# Side-chain recognition between a minibinder and a TetR family regulator

The target is a TetR family transcriptional regulator from Actinomycetes.

Target sequence: MRVAEAVGGGQPGSADRSDEAVLRRGLAAFAELGYAHTTVRELARRIGVNHNFMGDRFGSKLGFWYAVVDFAVSEAELSYGDDAVLPADGSLPDEELLREVVRHFYRTAAHHPHLHRLFAEEAAHESERLAYLFEKYIDPSVRRLRPLLTRLSRAGRLPRASQHVLFFAVIGPTLGMTHAPLARRLGRPDDPSITDLERYADRLADVVLAGLLTEPPA

Starting binder sequence: DDDDDDLAELLRELRAYRARVRRYRRRHGGSASSPSFRKEVGGNFFFILIALIFALIARLLSSS

In silico complex, binder last:
């Protein structure tokens, strides 16, 4: 069969508004199956395009993956970057602001579970994909945090844990929001509403903050 | 001192980031197409949140 794809000649490595539904379905496929187990044929089937689409539009499966991730991060940031719920004018006491920031961060996992799941799963294996995520989205953040963490350590106010332990202490709890099969085995009801997930995110933030604000044992 | 400066800088960065997102949204109607969004908005929203978390923890622990 000869594919007569009229729109298969898109520009590699670039995404625009017409691609957004395809990129969302691609994200779901990668998050559910993992990159290595998601063949071009399976992707084409899930996103509703012919098998030449990714090569023609994005250059390769990897090029498509880059476009998917970049879109997903931008979509999450667009949905939460303008949110006036988190006051930035200094009007909240520090503890209240901290609670709201952590709750806000965990709620992004509830609203963008495939993105957070993809990051978590790629973190488990050395690959070009992990390098991309680190260099573009994680390392700039880590560099900005390093001077602060050094000052905390010198003041004796930070646990003696290394930078990566503290990073994972804040980020790691999002697994409860993003890993539905394990969450279900641990007793979370199937098919939670977004309101349920936000409630779970808030409870998770409260538990983490109670631990982070407690003086460490001797 | 340094902790107060870090928090103030992060709050200013958050406000600036929000202003850029709001401008982007007005221009693009909520499309999150990555090249356009990243070019116009820049920065790392999740980084700002994470940095705020640690800066606030530092201030709260220092005040005890």
């Amino acid at each position: 069969m000869r594919v007569a794809e009229a729109v298969g000649g898109g520009q590699p490595g670039s995404a625009d508004r017409s691609d957004e539904a395809v990129l969302r379905r691609g994200l779901a496929a990668f998050a559910e199956l993992g990159y290595a187990h998601t063949t071009v044929r399976e992707l084409a089937r899930r996103i509703g395009v012919n098998h030449n689409f990714m090569g023609d539009r994005f250059g390769s499966k990897l090029g498509f993956w880059y476009a998917v991730v970049d879109f997903a991060v931008s979509e999450a940031e667009l949905s939460y970057g303008d949110d006036a719920v988190l006051p930035a004018d200094g009007s909240l006491p520090d503890e209240e602001l901290l609670r709201e920031v952590v709750r806000h961060f965990y709620r992004t996992a509830a609203h963008h579970p495939h993105l957070h799941r993809l990051f978590a799963e790629e973190a488990a294996h050395e690959s070009e994909r992990l390098a991309y995520l680190f260099e573009k989205y994680i390392d700039p953040s880590v560099r900005r945090l390093r001077p602060l963490l050094t000052r905390l350590s010198r003041a004796g106010r930070l646990p003696r844990a290394s930078q990566h332990v503290l990073f994972f202490a804040v980020i790691g709890p999002t697994l409860g929001m993003t890993h539905a099969p394990l969450a279900r085995r641990l007793g979370r009801p199937d098919d939670p509403s977004i309101t349920d997930l936000e409630r779970y995110a808030d409870r998770l933030a409260d538990v983490v903050l109670a631990g982070l604000l407690t003086e460490p044992p001797a | 001192d340094d902790d107060d400066d870090d928090l103030a800088e992060l709050l200013r960065e958050l406000r600036a980031y929000r202003a850029r997102v709001r401008r982007y949204r007005r221009r693009h109607g909520g499309s999150a197409s990555s090249p356009s969004f990243r070019k116009e908005v820049g920065g790392n929203f999740f980084f700002i949140l994470i940095a705020l978390i640690f800066a606030l923890i530092a201030r709260l622990l220092s005040s005890s």

All structures and binding effects described here come from computation rather than measurement.

## 1. F45E + A51W

In the binder's third helix, F45 rests against target E77, Y80, G81 and H104, while A51 only grazes L145 and L148. The pair is predicted to leave the binder holding the target less tightly, and the starting design stays.

W51 reaches target R144 and L145, but E45 keeps only Y80. Replacing a broad ring with a carboxylate near the acidic E77 may cost more than the tryptophan adds.

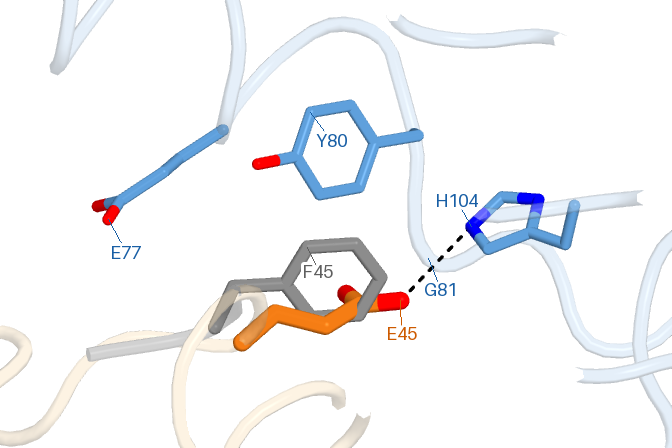
F45E is shown with target E77, Y80, G81 and H104, the old side chain in gray, the new one in orange and target residues in blue. Each close-up shows one of several predicted models, with close polar atoms joined by dashes; the description keeps to bonds found in a majority of the models.

## 2. R15H + F54M

R15, in the first helix, hydrogen-bonds to the backbone of target A88; F54, in the third, meets target L149, L166 and V170. The modeled mutations appear to leave binding essentially unaffected and are not kept.

H15 touches A88 without the hydrogen bond. M54 contacts target V142, L145, Q163, L166 and F167, so a long, flexible, nonpolar chain can apparently stand in for the ring.

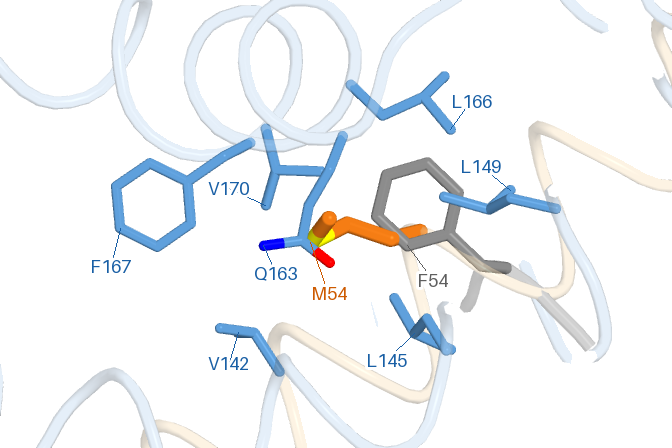
F54M is shown among target V142, L145, L149, Q163, L166, F167 and V170.

## 3. L7R + F46E

Binder L7 hardly meets target D94, whereas F46, in the third helix, lies against target A76, E77, F105 and T108. These mutations push predicted binding sharply downward and are dropped.

No reliable bound arrangement emerges. Burying a charge between target F105 and E77 is a plausible cause, though L7R may contribute.

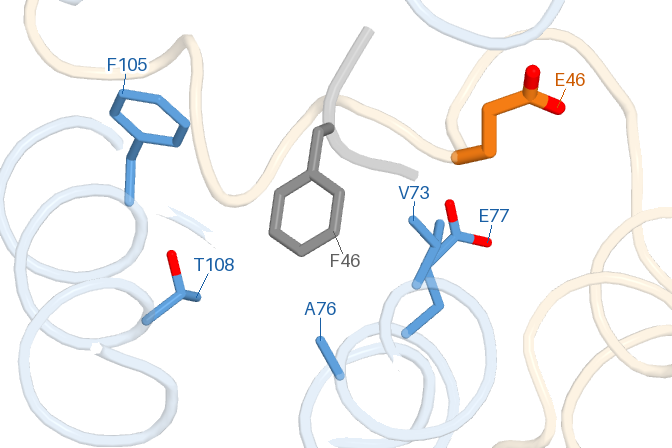
F46E is overlaid on the earlier design's pose, beside target V73, A76, E77, F105 and T108.

## 4. L14F + F54L

Binder L14 touches target A88, and F54 sits against target L149, L166 and V170. This mutant is predicted to bind far more weakly than the best design so far, which remains the starting sequence.

The complex cannot be modeled with confidence. A ring might crowd position 14, or leucine might lack the reach needed at 54.

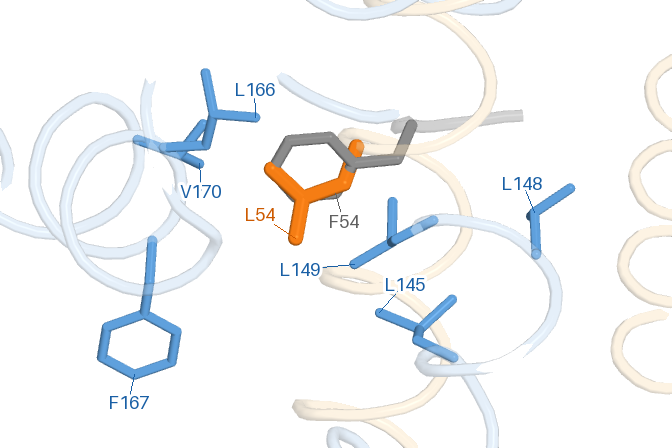
F54L is shown with target L145, L148, L149, L166, F167 and V170.

## 5. R18Y + F47L

R18, in the first helix, hydrogen-bonds to the backbone of target D83 and L86; F47, in the third, covers target S141, R144 and L145. The changes are expected to loosen binding, and neither is retained.

Y18 touches only target G81, and L47 shifts to P140 and S141. Binder L11, L14 and R15 also lose contact with target A88, suggesting a weakened hold on that loop.

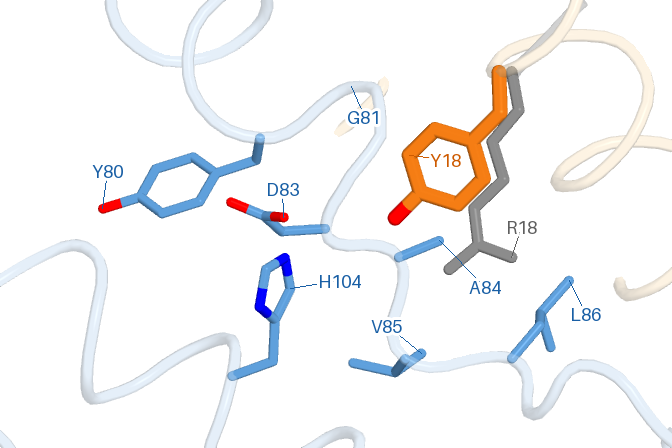
R18Y is shown beside target Y80, G81, D83, A84, V85, L86 and H104.

## 6. D6Y + L61R

Near the binder's two ends, D6 forms a salt bridge with target R151 and L61 touches target R157. In the model, this pair appears to enhance binding, and both mutations carry forward.

Y6 trades the salt bridge for contact with target L148. R61 lies along target L158 and P159, hydrogen-bonds to the R157 backbone and pairs with E215. Arginine's long stem and charged tip seem suited to this mixed surface, though either mutation could drive the gain.

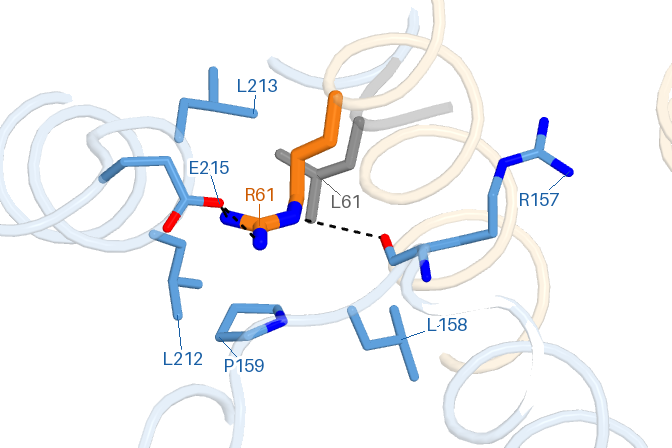
L61R is shown with target R157, L158, P159, L212, L213 and E215.

## 7. R18Q + I50F

Binder R18 still bonds to the backbone of target D83 and L86, while I50, in the third helix, contacts target F105 and L145. The mutations push predicted binding upward, and both join the best design so far.

Q18 preserves the L86 hydrogen bond, which tyrosine lost, and touches target G81 and D83. F50 keeps its predecessor's partners and adds F167, V170 and I171, probably filling this hydrophobic pocket more completely.

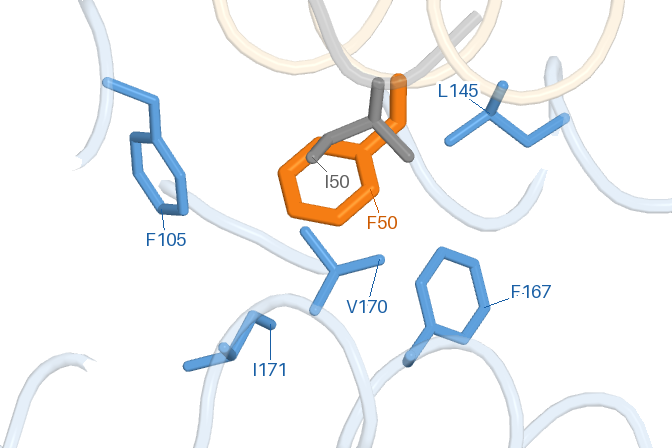
I50F is shown among target F105, L145, F167, V170 and I171.

## 8. A32L + L49M

A32, in a binder loop, touches target F71, S74 and E75; L49, in the third helix, touches target V101 and F105. The mutant's predicted binding is about the same as that of the best design so far, so it is set aside.

L32 finds no new partners, and M49 keeps only F105. The extra bulk at 32 seems tolerated but unrewarded.

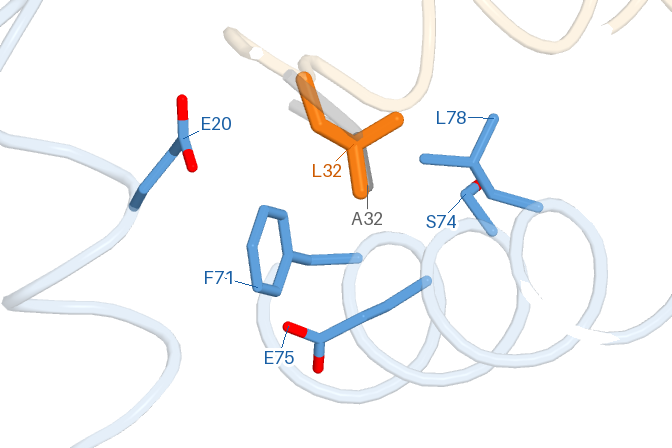
A32L is shown with target E20, F71, S74, E75 and L78.

## 9. S33V + F54V

The binder's loop residue S33 hydrogen-bonds to target E20 and the backbone of D16 and R17. Binder F54 contacts target L149, L158, L166, F167 and V170. This mutant is predicted to bind less tightly and is discarded.

V33 keeps only a backbone hydrogen bond to E20, and V54 no longer reaches L166, F167 or V170. Both the missing hydroxyl and the underfilled pocket could matter.

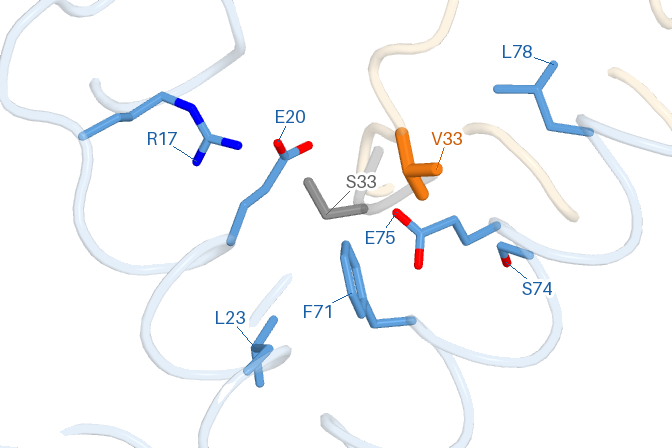
S33V is shown with target R17, E20, L23, F71, S74, E75 and L78.

## 10. Y6F + F54Y

Binder Y6 leans on target L148, and F54 occupies the pocket around target L166 and V170. Modeling suggests that these mutations enhance binding, and both are adopted.

F6 still meets L148, so its hydroxyl appears dispensable. Y54 retains most of the ring's contacts and adds a hydrogen bond to the L166 backbone. That polar anchor may explain the gain, although it is not tested alone.

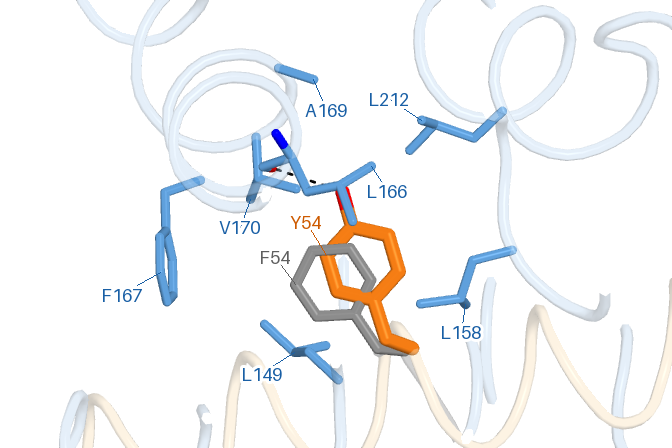
F54Y is shown among target L149, L158, L166, F167, A169, V170 and L212.

## 11. S33Y + R61D

Binder S33 bonds to target D16, R17 and E20, while R61 now touches target P159 and bonds to the backbone of L212 and E215. The pair drives predicted binding steeply downward and is rejected.

Y33 contacts target D19, E20, L23 and F71 but loses serine's hydrogen bonds. D61 merely brushes R157. Tyrosine is probably too large to reproduce the loop's bonding, while aspartate is too short and cannot donate hydrogen bonds as arginine does.

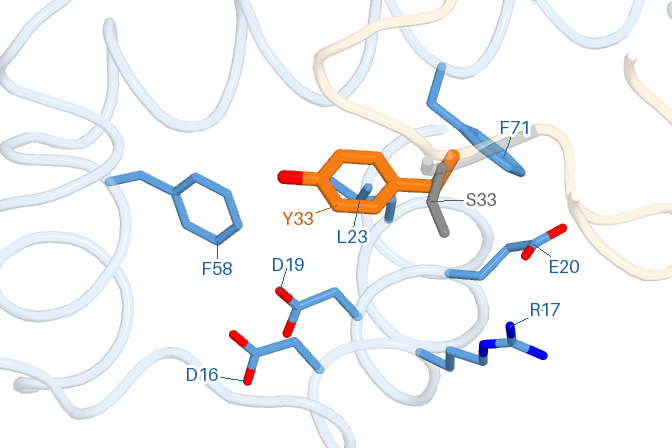
S33Y is shown with target D16, R17, D19, E20, L23, F58 and F71.

## 12. V21A + A51L

V21, in the binder's first helix, rests on target L78 and G81; binder A51 has little contact with target L145 and L148. The mutant is predicted to be much weaker than the best design so far, which stands.

A21 nearly loses both partners, while L51 gains target R144, L145 and L148. Like tryptophan earlier, the larger residue at 51 adds contacts without a net benefit. It may displace the helix, or the gap at 21 may dominate.

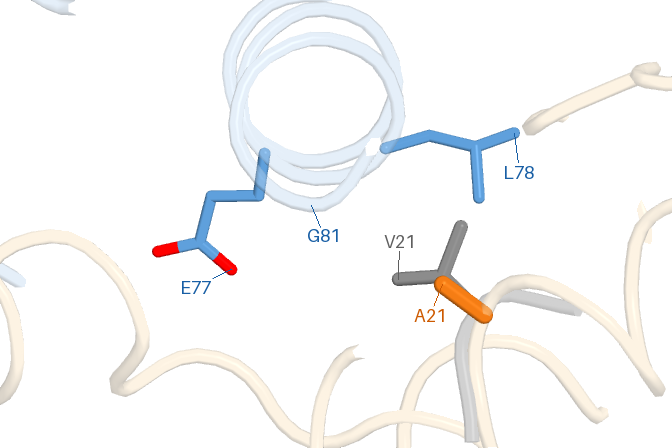
V21A is shown beside target E77, L78 and G81.

## 13. G30I + F37L

The binder's loop residue G30 skims target L78, and F37, in the second helix, spans target S74, E77 and L78. These mutations are predicted to leave binding far weaker and are not carried on.

No dependable pose is found, so contacts offer no explanation. Isoleucine may restrict a turn that needs glycine, or leucine may cover too little surface.

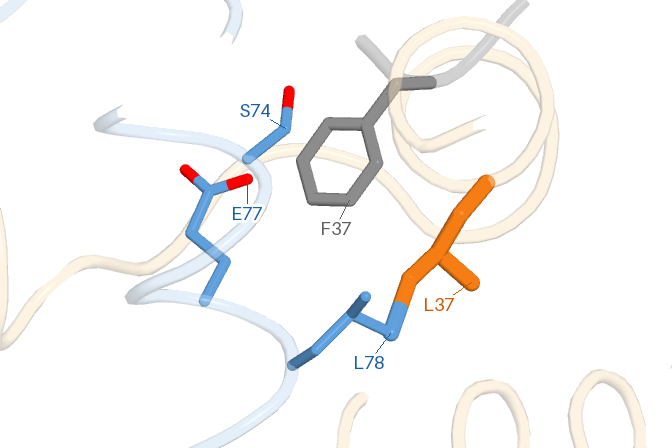
F37L is shown with target S74, E77 and L78.

## 14. R25T + S31K

R25, in the first helix, pairs with target D82 and bonds to the L78 backbone. In the binder's loop, S31 touches target R17 and hydrogen-bonds to E20. Modeled binding appears largely unaffected, and the best design so far is unchanged.

T25 loses both polar links, and K31 simply rests against E20. These interactions may be worth little because water competes for them.

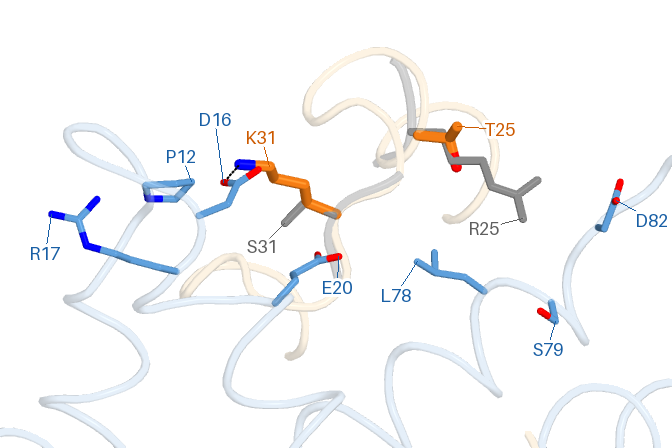
S31K and R25T are shown with target P12, D16, R17, E20, L78, S79 and D82.

## 15. R22N + A58V

R22, in the first helix, forms a salt bridge with target D83; A58, in the third, fits against target L152 and R157. The changes push predicted binding far downward and are not kept.

N22 exchanges the salt bridge for a hydrogen bond to the target's G81 backbone, and V58 loses L152. The lost charge pair or a poorly fitting branched side chain could be responsible.

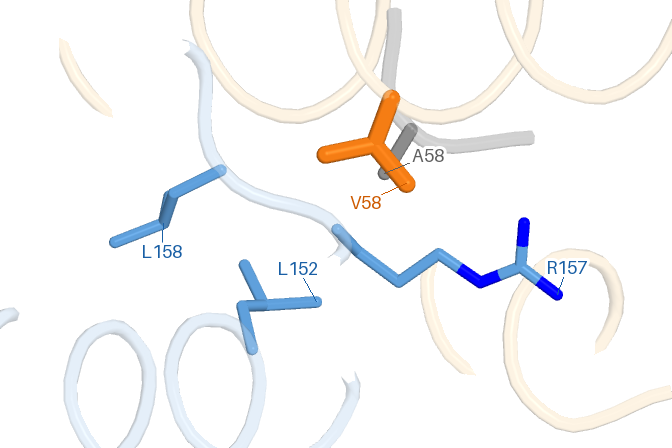
A58V is shown with target L152, R157 and L158.

## What the target asks of a binder

The best design overall is mutant 10, which carries D6F + R18Q + I50F + F54Y + L61R relative to the start. It is predicted to bind far better, with a confidently modeled interface.

Final binder sequence: DDDDDFLAELLRELRAYQARVRRYRRRHGGSASSPSFRKEVGGNFFFILFALIYALIARLRSSS

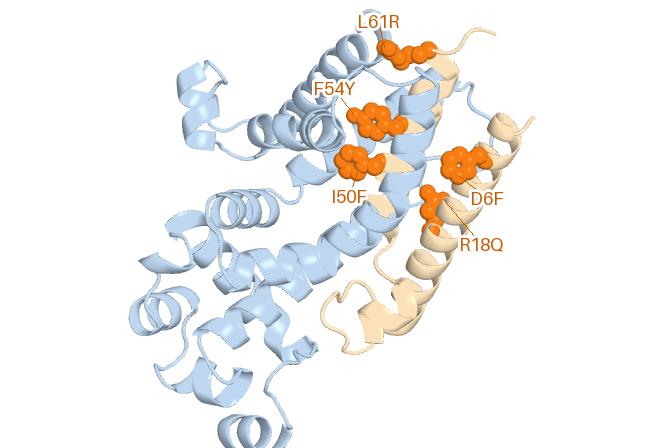
The whole final complex is shown with the target in pale blue, the binder in pale orange and side chains that differ from the start as orange spheres.

Because mutations come in pairs, individual preferences remain inferences. The predictions favor a hydrophobic third helix, with phenylalanine at binder positions 45, 46, 47 and 50, and aliphatic residues at 53, 56, 57 and 60 against the surface around target L98. Position 54 favors a long or aromatic side chain, especially tyrosine, which can bond to the target's L166 backbone.

Around this core, they favor a ring at binder position 6, glutamine at 18, and arginine at 22 and 61. They also support keeping binder V21, G30, S33 and F37, while positions 15, 25, 31, 32 and 49 seem more forgiving. The changes to avoid, on these predictions, are acidic residues at 45, 46 or 61, shorter branched residues at 54, and added bulk at 33, 51 or 58.